# A nanobody at the N-terminal face of profilin

A tryptophan near the start of the chain is the landmark of this site on profilin, an actin-binding protein, here from a rosid plant. The binder is a nanobody. Because every structure and outcome here is a model prediction, experiments might tell a different story.

The target: MSWQTYVDDHLMCDIDGHHLTSAAIVGHDGSVWAQSSNFPQFKPEEIAAIMKDFEEPGSLAPTGLHLGGTKYMVIQGEPGAVIRGKKGSGGVTVKKTGQALIFGIYDEPLTPGQCNMIVERLGDYLIDQGL

The starting nanobody: QVQLVESGGGVVQPGRSLRLSCAASGFTVSASSMGWYRQAPGKQRELVASIEDFGGYTNYADSVKGRFTISRDNSKNTMYLQMNSLKPEDTAVYYCAKIVPQGGGKVEDYWGQGTQVTVSS

Numbering runs sequentially along each chain, with no antibody scheme. At the outset, the binder's CDR3 meets that tryptophan, W3, along with target Y6. CDR2 lies against helices bearing D9, H10 and Y125, and CDR1 touches M1. Each step edits the working design, the best nanobody so far.

## Around M1 and the helices

What happens with I99→L in CDR3, where isoleucine rests against target M1? The score is essentially unchanged, and I99 stays. Leucine makes no lasting contact, which suggests that this touch contributes little.

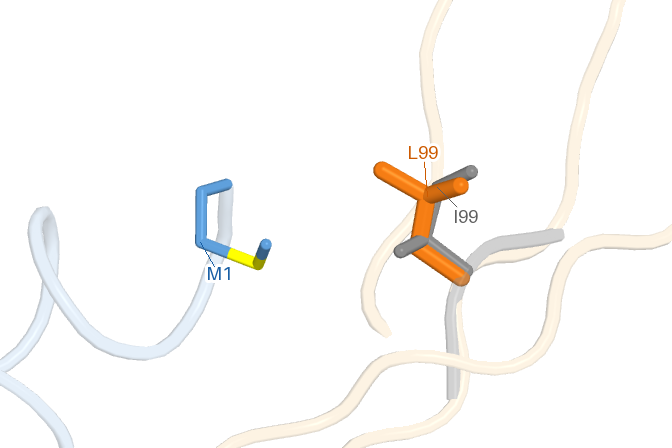
I99→L beside target M1, with the old side chain in gray, the new one in orange and the target in blue. Each close-up shows one of several predicted models, with close polar atoms joined by dashes; the discussion ignores those that don't recur across predictions.

What if I99→L comes with D53→G, G104→R and K106→L? In CDR2, D53 hydrogen-bonds to target Y6 and Y125; in CDR3, G104 grazes W33 and Q99, and K106 makes a backbone hydrogen bond to W3. The variant scores far below the working design. It cannot be placed reliably on the target, and no single edit can take the blame.

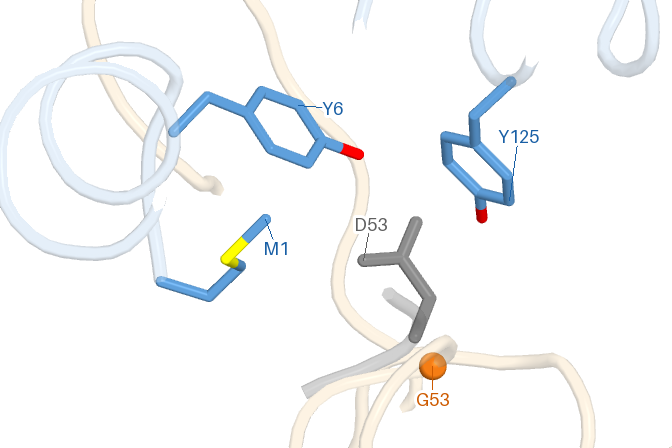
D53→G laid onto the earlier pose, with target M1, Y6 and Y125.

How does N59→I fare in CDR2, where asparagine only brushes target D9? It is predicted to impair binding. Isoleucine now leans on D9, while binder E52 is no longer close to that acid and binder D53 loses its hold on Y6. A hydrocarbon is probably a poor neighbor for a carboxylate, and the lost Y6 contacts may add to the cost.

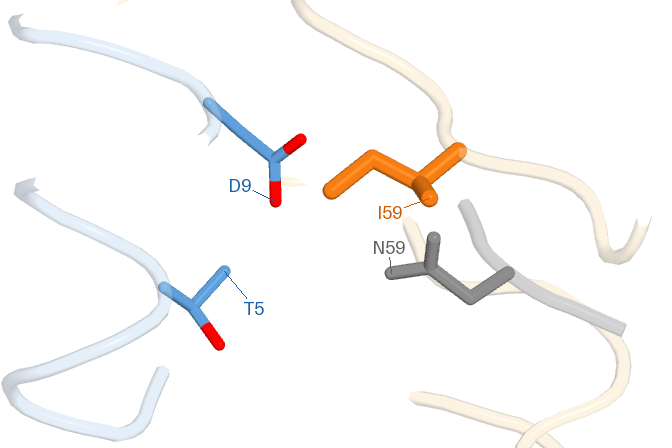
N59→I near target T5 and D9.

And F54→N, at a CDR2 ring that nestles among target H10, R121, L122 and Y125 while its backbone bonds to H10? Predicted affinity falls sharply, and no dependable binding arrangement emerges. A small polar amide presumably cannot cover the surface that phenylalanine buries.

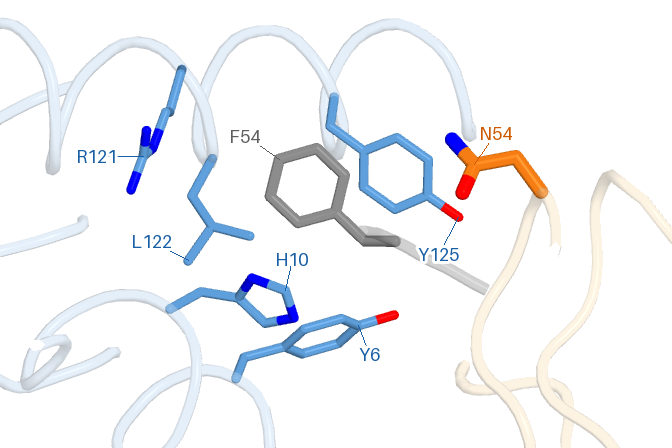
F54→N superimposed on the earlier pose, among target Y6, H10, R121, L122 and Y125.

What comes of S33→A, at the CDR1 serine lying against target M1? This step brings a predicted gain, and A33 enters the working design. Alanine touches the same residue, so the contacts do not explain the difference, though a methyl group may suit the greasy methionine better than a hydroxyl does.

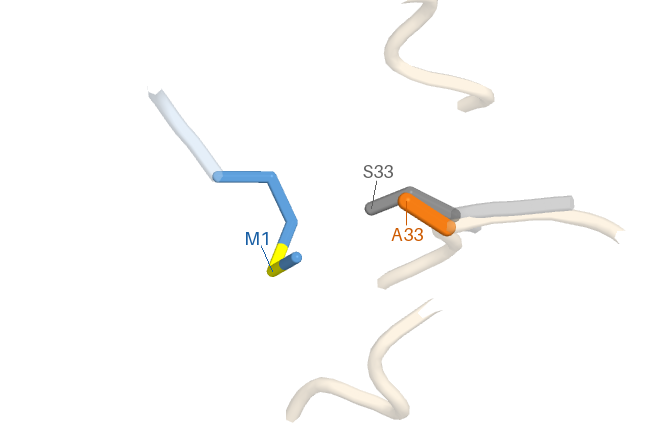
S33→A next to target M1.

## The N-terminal segment and D9

CDR3's P101 sits against target W3 and Y6, so what does P101→F do? It scores above the working design and is kept. The ring retains both partners and reaches M1 and S2 as well. Framework Y37 gains a hydrogen bond to the M1 backbone, while binder E52 gives up a contact with M1. A broad aromatic face probably covers this patch more fully than proline can.

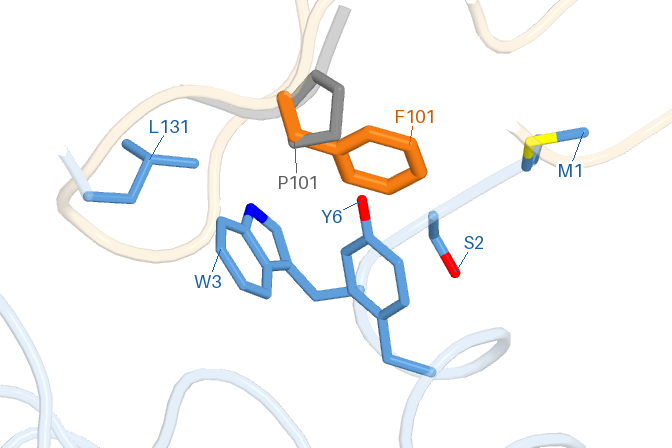
P101→F with target M1, S2, W3, Y6 and L131.

What of a ring farther along CDR3, G105→F, where glycine skims target W3 and W33? The predicted loss is large, with no trustworthy placement of the binder. There may be no room for a side chain, or the loop may need backbone angles that favor glycine.

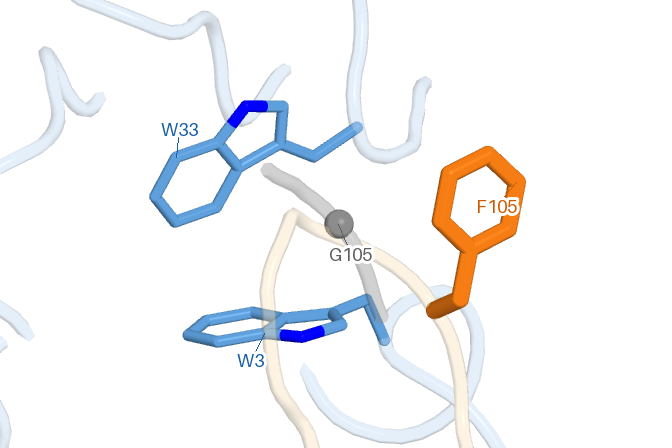
G105→F overlaid on the earlier pose, near target W3 and W33.

How does CDR1 respond to M34→D, at a methionine that hardly reaches target M1? The variant is inferior by the score. Aspartate holds no steady contact, binder Y37 loses its bond to M1, F101 slips off M1, and D53 no longer rests on Y6, although binder A31 gains Y125 and Q129. Position 34 usually points into a nanobody's core, so a charge there may unsettle the loops.

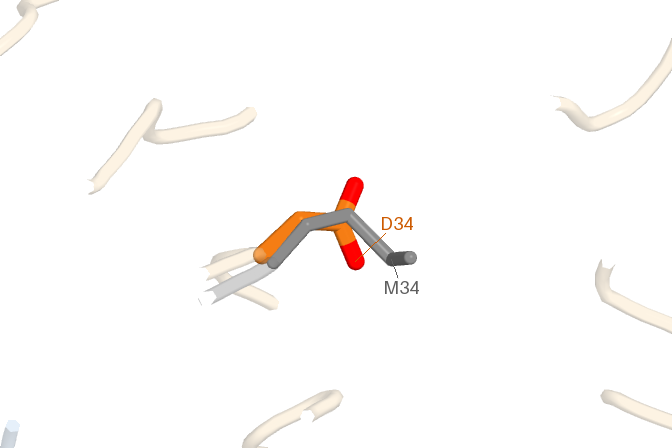
M34→D, with no target residue near enough to draw.

What follows when E52→N, Y57→K, F101→Y and G103→A arrive together? In CDR2, E52 touches target T5, bonds to H10 and sits against the like-charged D9, while Y57 lies on D9 and H10. In CDR3, F101 covers M1, S2, W3 and Y6, and G103 grazes W33, Q99 and L131.

Predicted affinity rises, and all four edits are carried forward. N52 hydrogen-bonds to D9 and H10, and K57 forms a salt bridge with D9. Y101 leaves M1 but bonds to the S2 backbone, and A103 settles on Q99. Binder S50 replaces A33 against M1. Trading repulsion for attraction at D9 is a plausible reason, but this step isolates none of the edits.

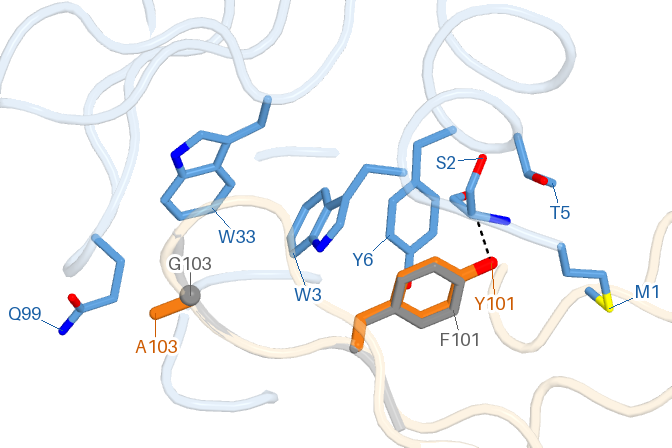
F101→Y and G103→A, with target residues including S2, W3, Y6 and Q99.

Does I51→M matter, at a CDR2 residue with only a faint touch on target M1? The score stays about level, so I51 remains. Methionine is just as marginal a partner, and a new contact between binder A103 and target W33 brings no evident benefit.

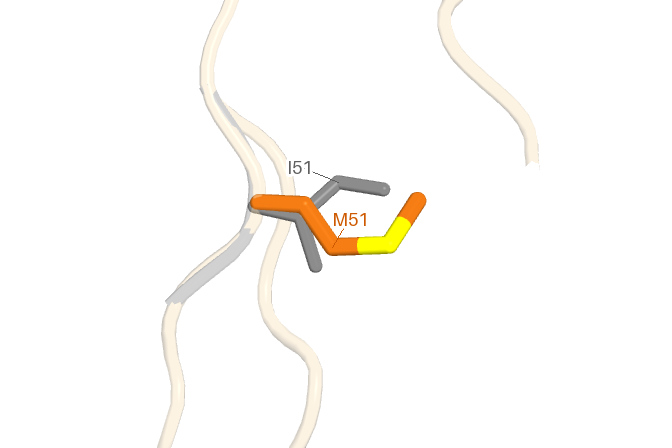
I51→M, with no target residue within drawing distance.

## W33 and the aromatic surface

What would G104→V do, given that this CDR3 glycine now just brushes target W33? It is predicted to impair binding severely, and the complex has no reliable geometry. Valine might seem a natural partner for tryptophan, but its branching probably restricts the shape of the loop.

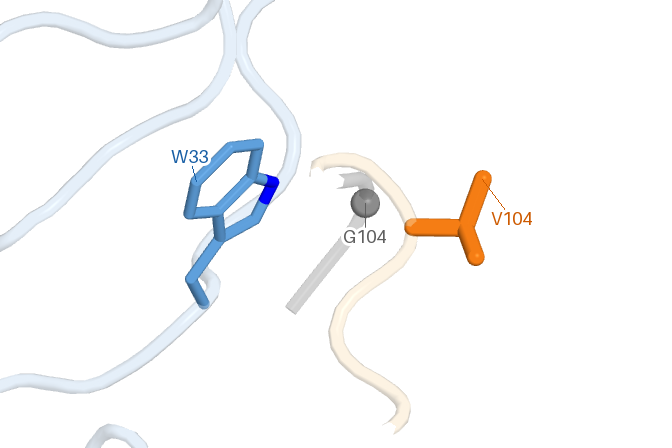
G104→V beside target W33.

How about F54→Y, K57→R, Y101→L and Q102→I in one step? Binder F54 lies among H10, R121, L122 and Y125, and K57 pairs with D9. Y101 covers S2, W3 and Y6, and Q102 bonds to W3 through its backbone.

The combination scores far below the working design, although much survives. Y54 hydrogen-bonds to R121, R57 keeps the salt bridge, and I102 keeps the backbone bond. However, L101 lacks the bond to S2, and binder Y37 and N52 lose theirs to M1 and D9, respectively. These losses may matter, but the cost cannot be divided among the edits.

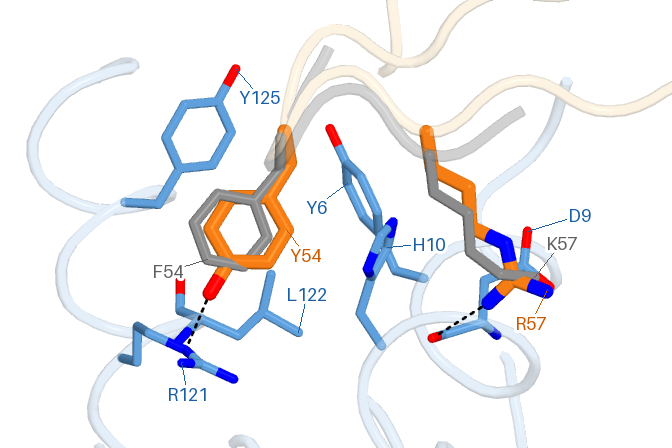
F54→Y and K57→R, with target Y6, D9, H10, R121, L122 and Y125.

What does Y101→L do alone, at the tyrosine that bonds to target S2 and lies on W3 and Y6? Predicted affinity falls steeply, so this edit could account for the previous result, though that does not clear its companions. Leucine touches the same residues without the hydrogen bond. Binder S50 leaves M1 and N52 loses its bond to D9, while A103 reaches W33. Since phenylalanine also outscores proline here, the position seems to prefer an aromatic ring.

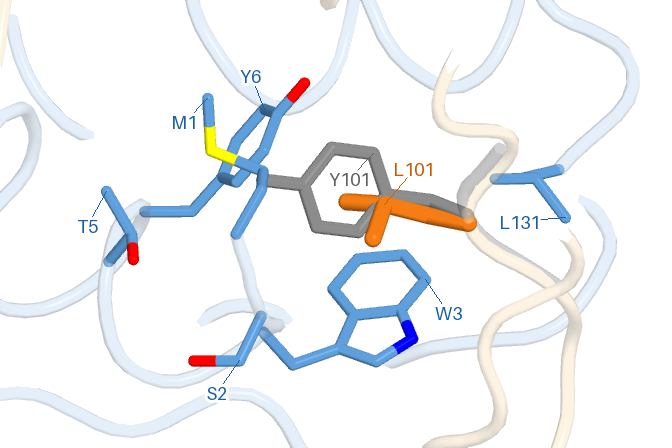
Y101→L among target M1, S2, W3, T5, Y6 and L131.

Proline often suits turns, so what does G104→P make of the glycine at the edge of target W33? The result is a large predicted loss, and the binder's position becomes uncertain. Proline's locked backbone may be unable to follow the path that glycine takes.

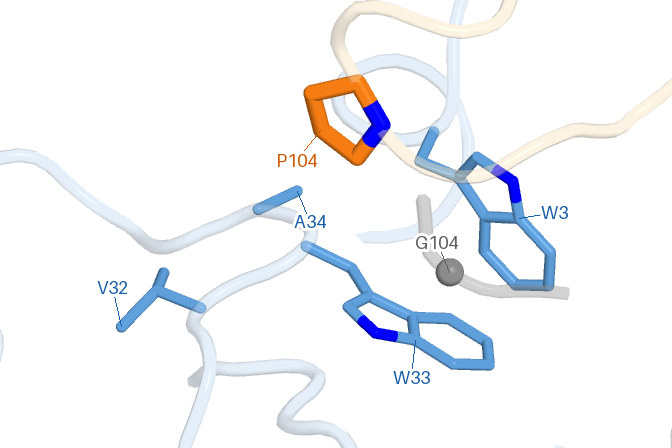
G104→P set onto the earlier pose, near target W3, V32, W33 and A34.

Asparagine is also common in turns; how does G105→N fare where glycine lightly meets target W3 and W33? It is far inferior by the score, with no convincing fit to the target. A modest polar residue thus shares phenylalanine's fate, which suggests that the trouble lies in losing glycine.

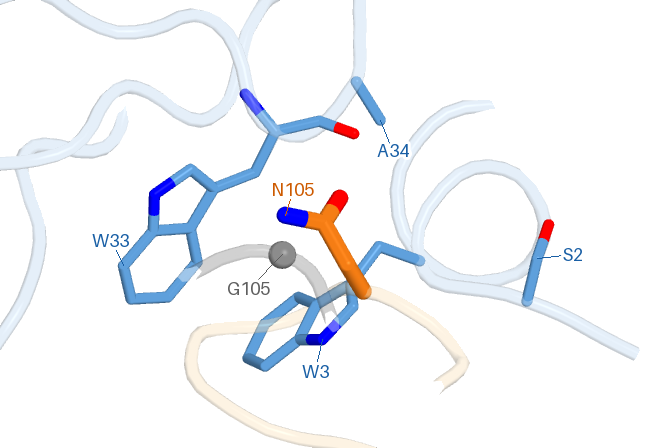
G105→N mapped onto the earlier pose, with target S2, W3, W33 and A34.

What if G104→I puts a longer hydrophobic group where glycine grazes target W33? Predicted affinity again falls a long way, and no contacts can be read with confidence. As with valine and proline, crowding or backbone strain is the likely cause.

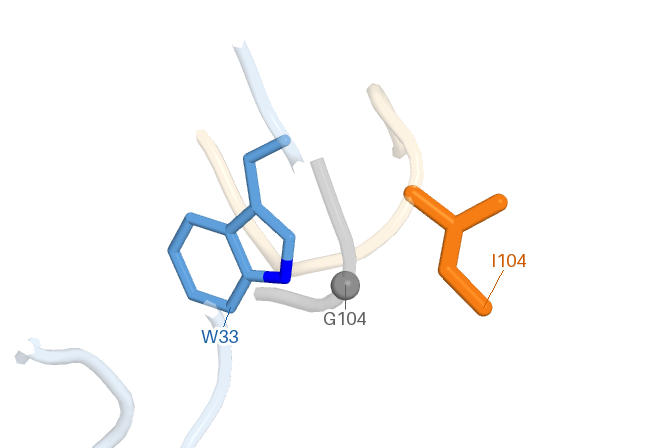
G104→I next to target W33.

Where do I51→L, G104→Q, G105→Q and V107→L lead together? All the old residues touch the target only lightly: I51 at M1, G104 at W33, G105 at W3 and W33, and CDR3's V107 at M1, S2 and W3. The variant scores far below the working design and has no settled placement. The glycine edits are the natural suspects, although neither is isolated here.

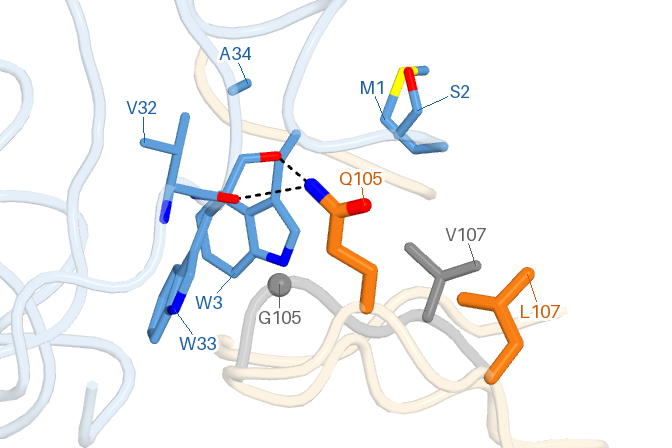
G105→Q and V107→L, with target residues including M1, S2, W3 and W33.

And G105→V, a compact hydrophobic residue in place of the glycine skirting target W3 and W33? It is predicted to impair binding greatly, leaving no credible arrangement of the complex. Aromatic, polar and branched replacements all behave alike, consistent with a need for glycine's small size or flexibility.

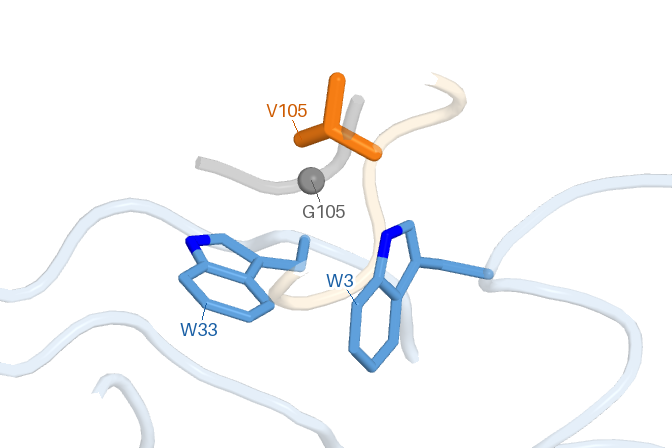
G105→V placed on the earlier pose, beside target W3 and W33.

## The whole interface

The best design carries S33→A, E52→N, Y57→K, P101→Y (by way of phenylalanine) and G103→A. It scores far above the start, and its interface is predicted with confidence.

Its sequence: QVQLVESGGGVVQPGRSLRLSCAASGFTVSASAMGWYRQAPGKQRELVASINDFGGKTNYADSVKGRFTISRDNSKNTMYLQMNSLKPEDTAVYYCAKIVYQAGGKVEDYWGQGTQVTVSS

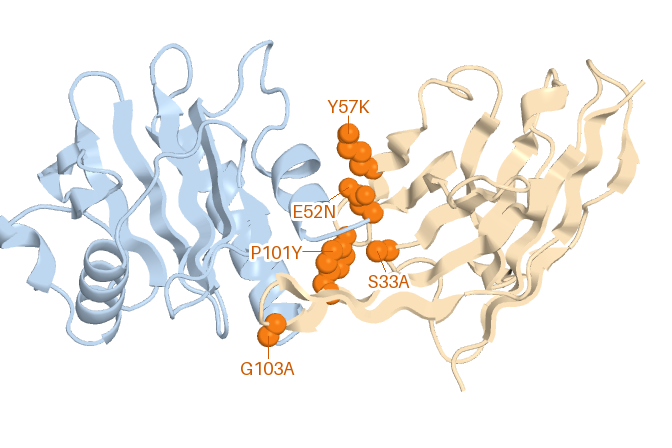
The final complex, with the target in pale blue, the binder in pale orange and the side chains that differ from the start as orange spheres.

What, then, does this profilin want from a binder? The predictions favor two aromatic anchors: F54 among target H10, R121, L122 and Y125, and tyrosine or phenylalanine at binder position 101 against W3 and Y6. Around target D9 they favor polar or positive partners, here N52, K57 and N59, though the first two are supported only as part of a combined step. Binder D53 bonds to Y6 and Y125, the backbones of Q102 and K106 hold W3, and Y37, S50 and I99 meet M1. At binder position 33, alanine is preferred to serine.

The predictions argue against asparagine at 54, leucine at 101, isoleucine at 59 and an acid at 34. Most consistently, they favor keeping glycine at binder positions 104 and 105: these residues scarcely touch the target, yet every replacement tried comes with a large predicted loss.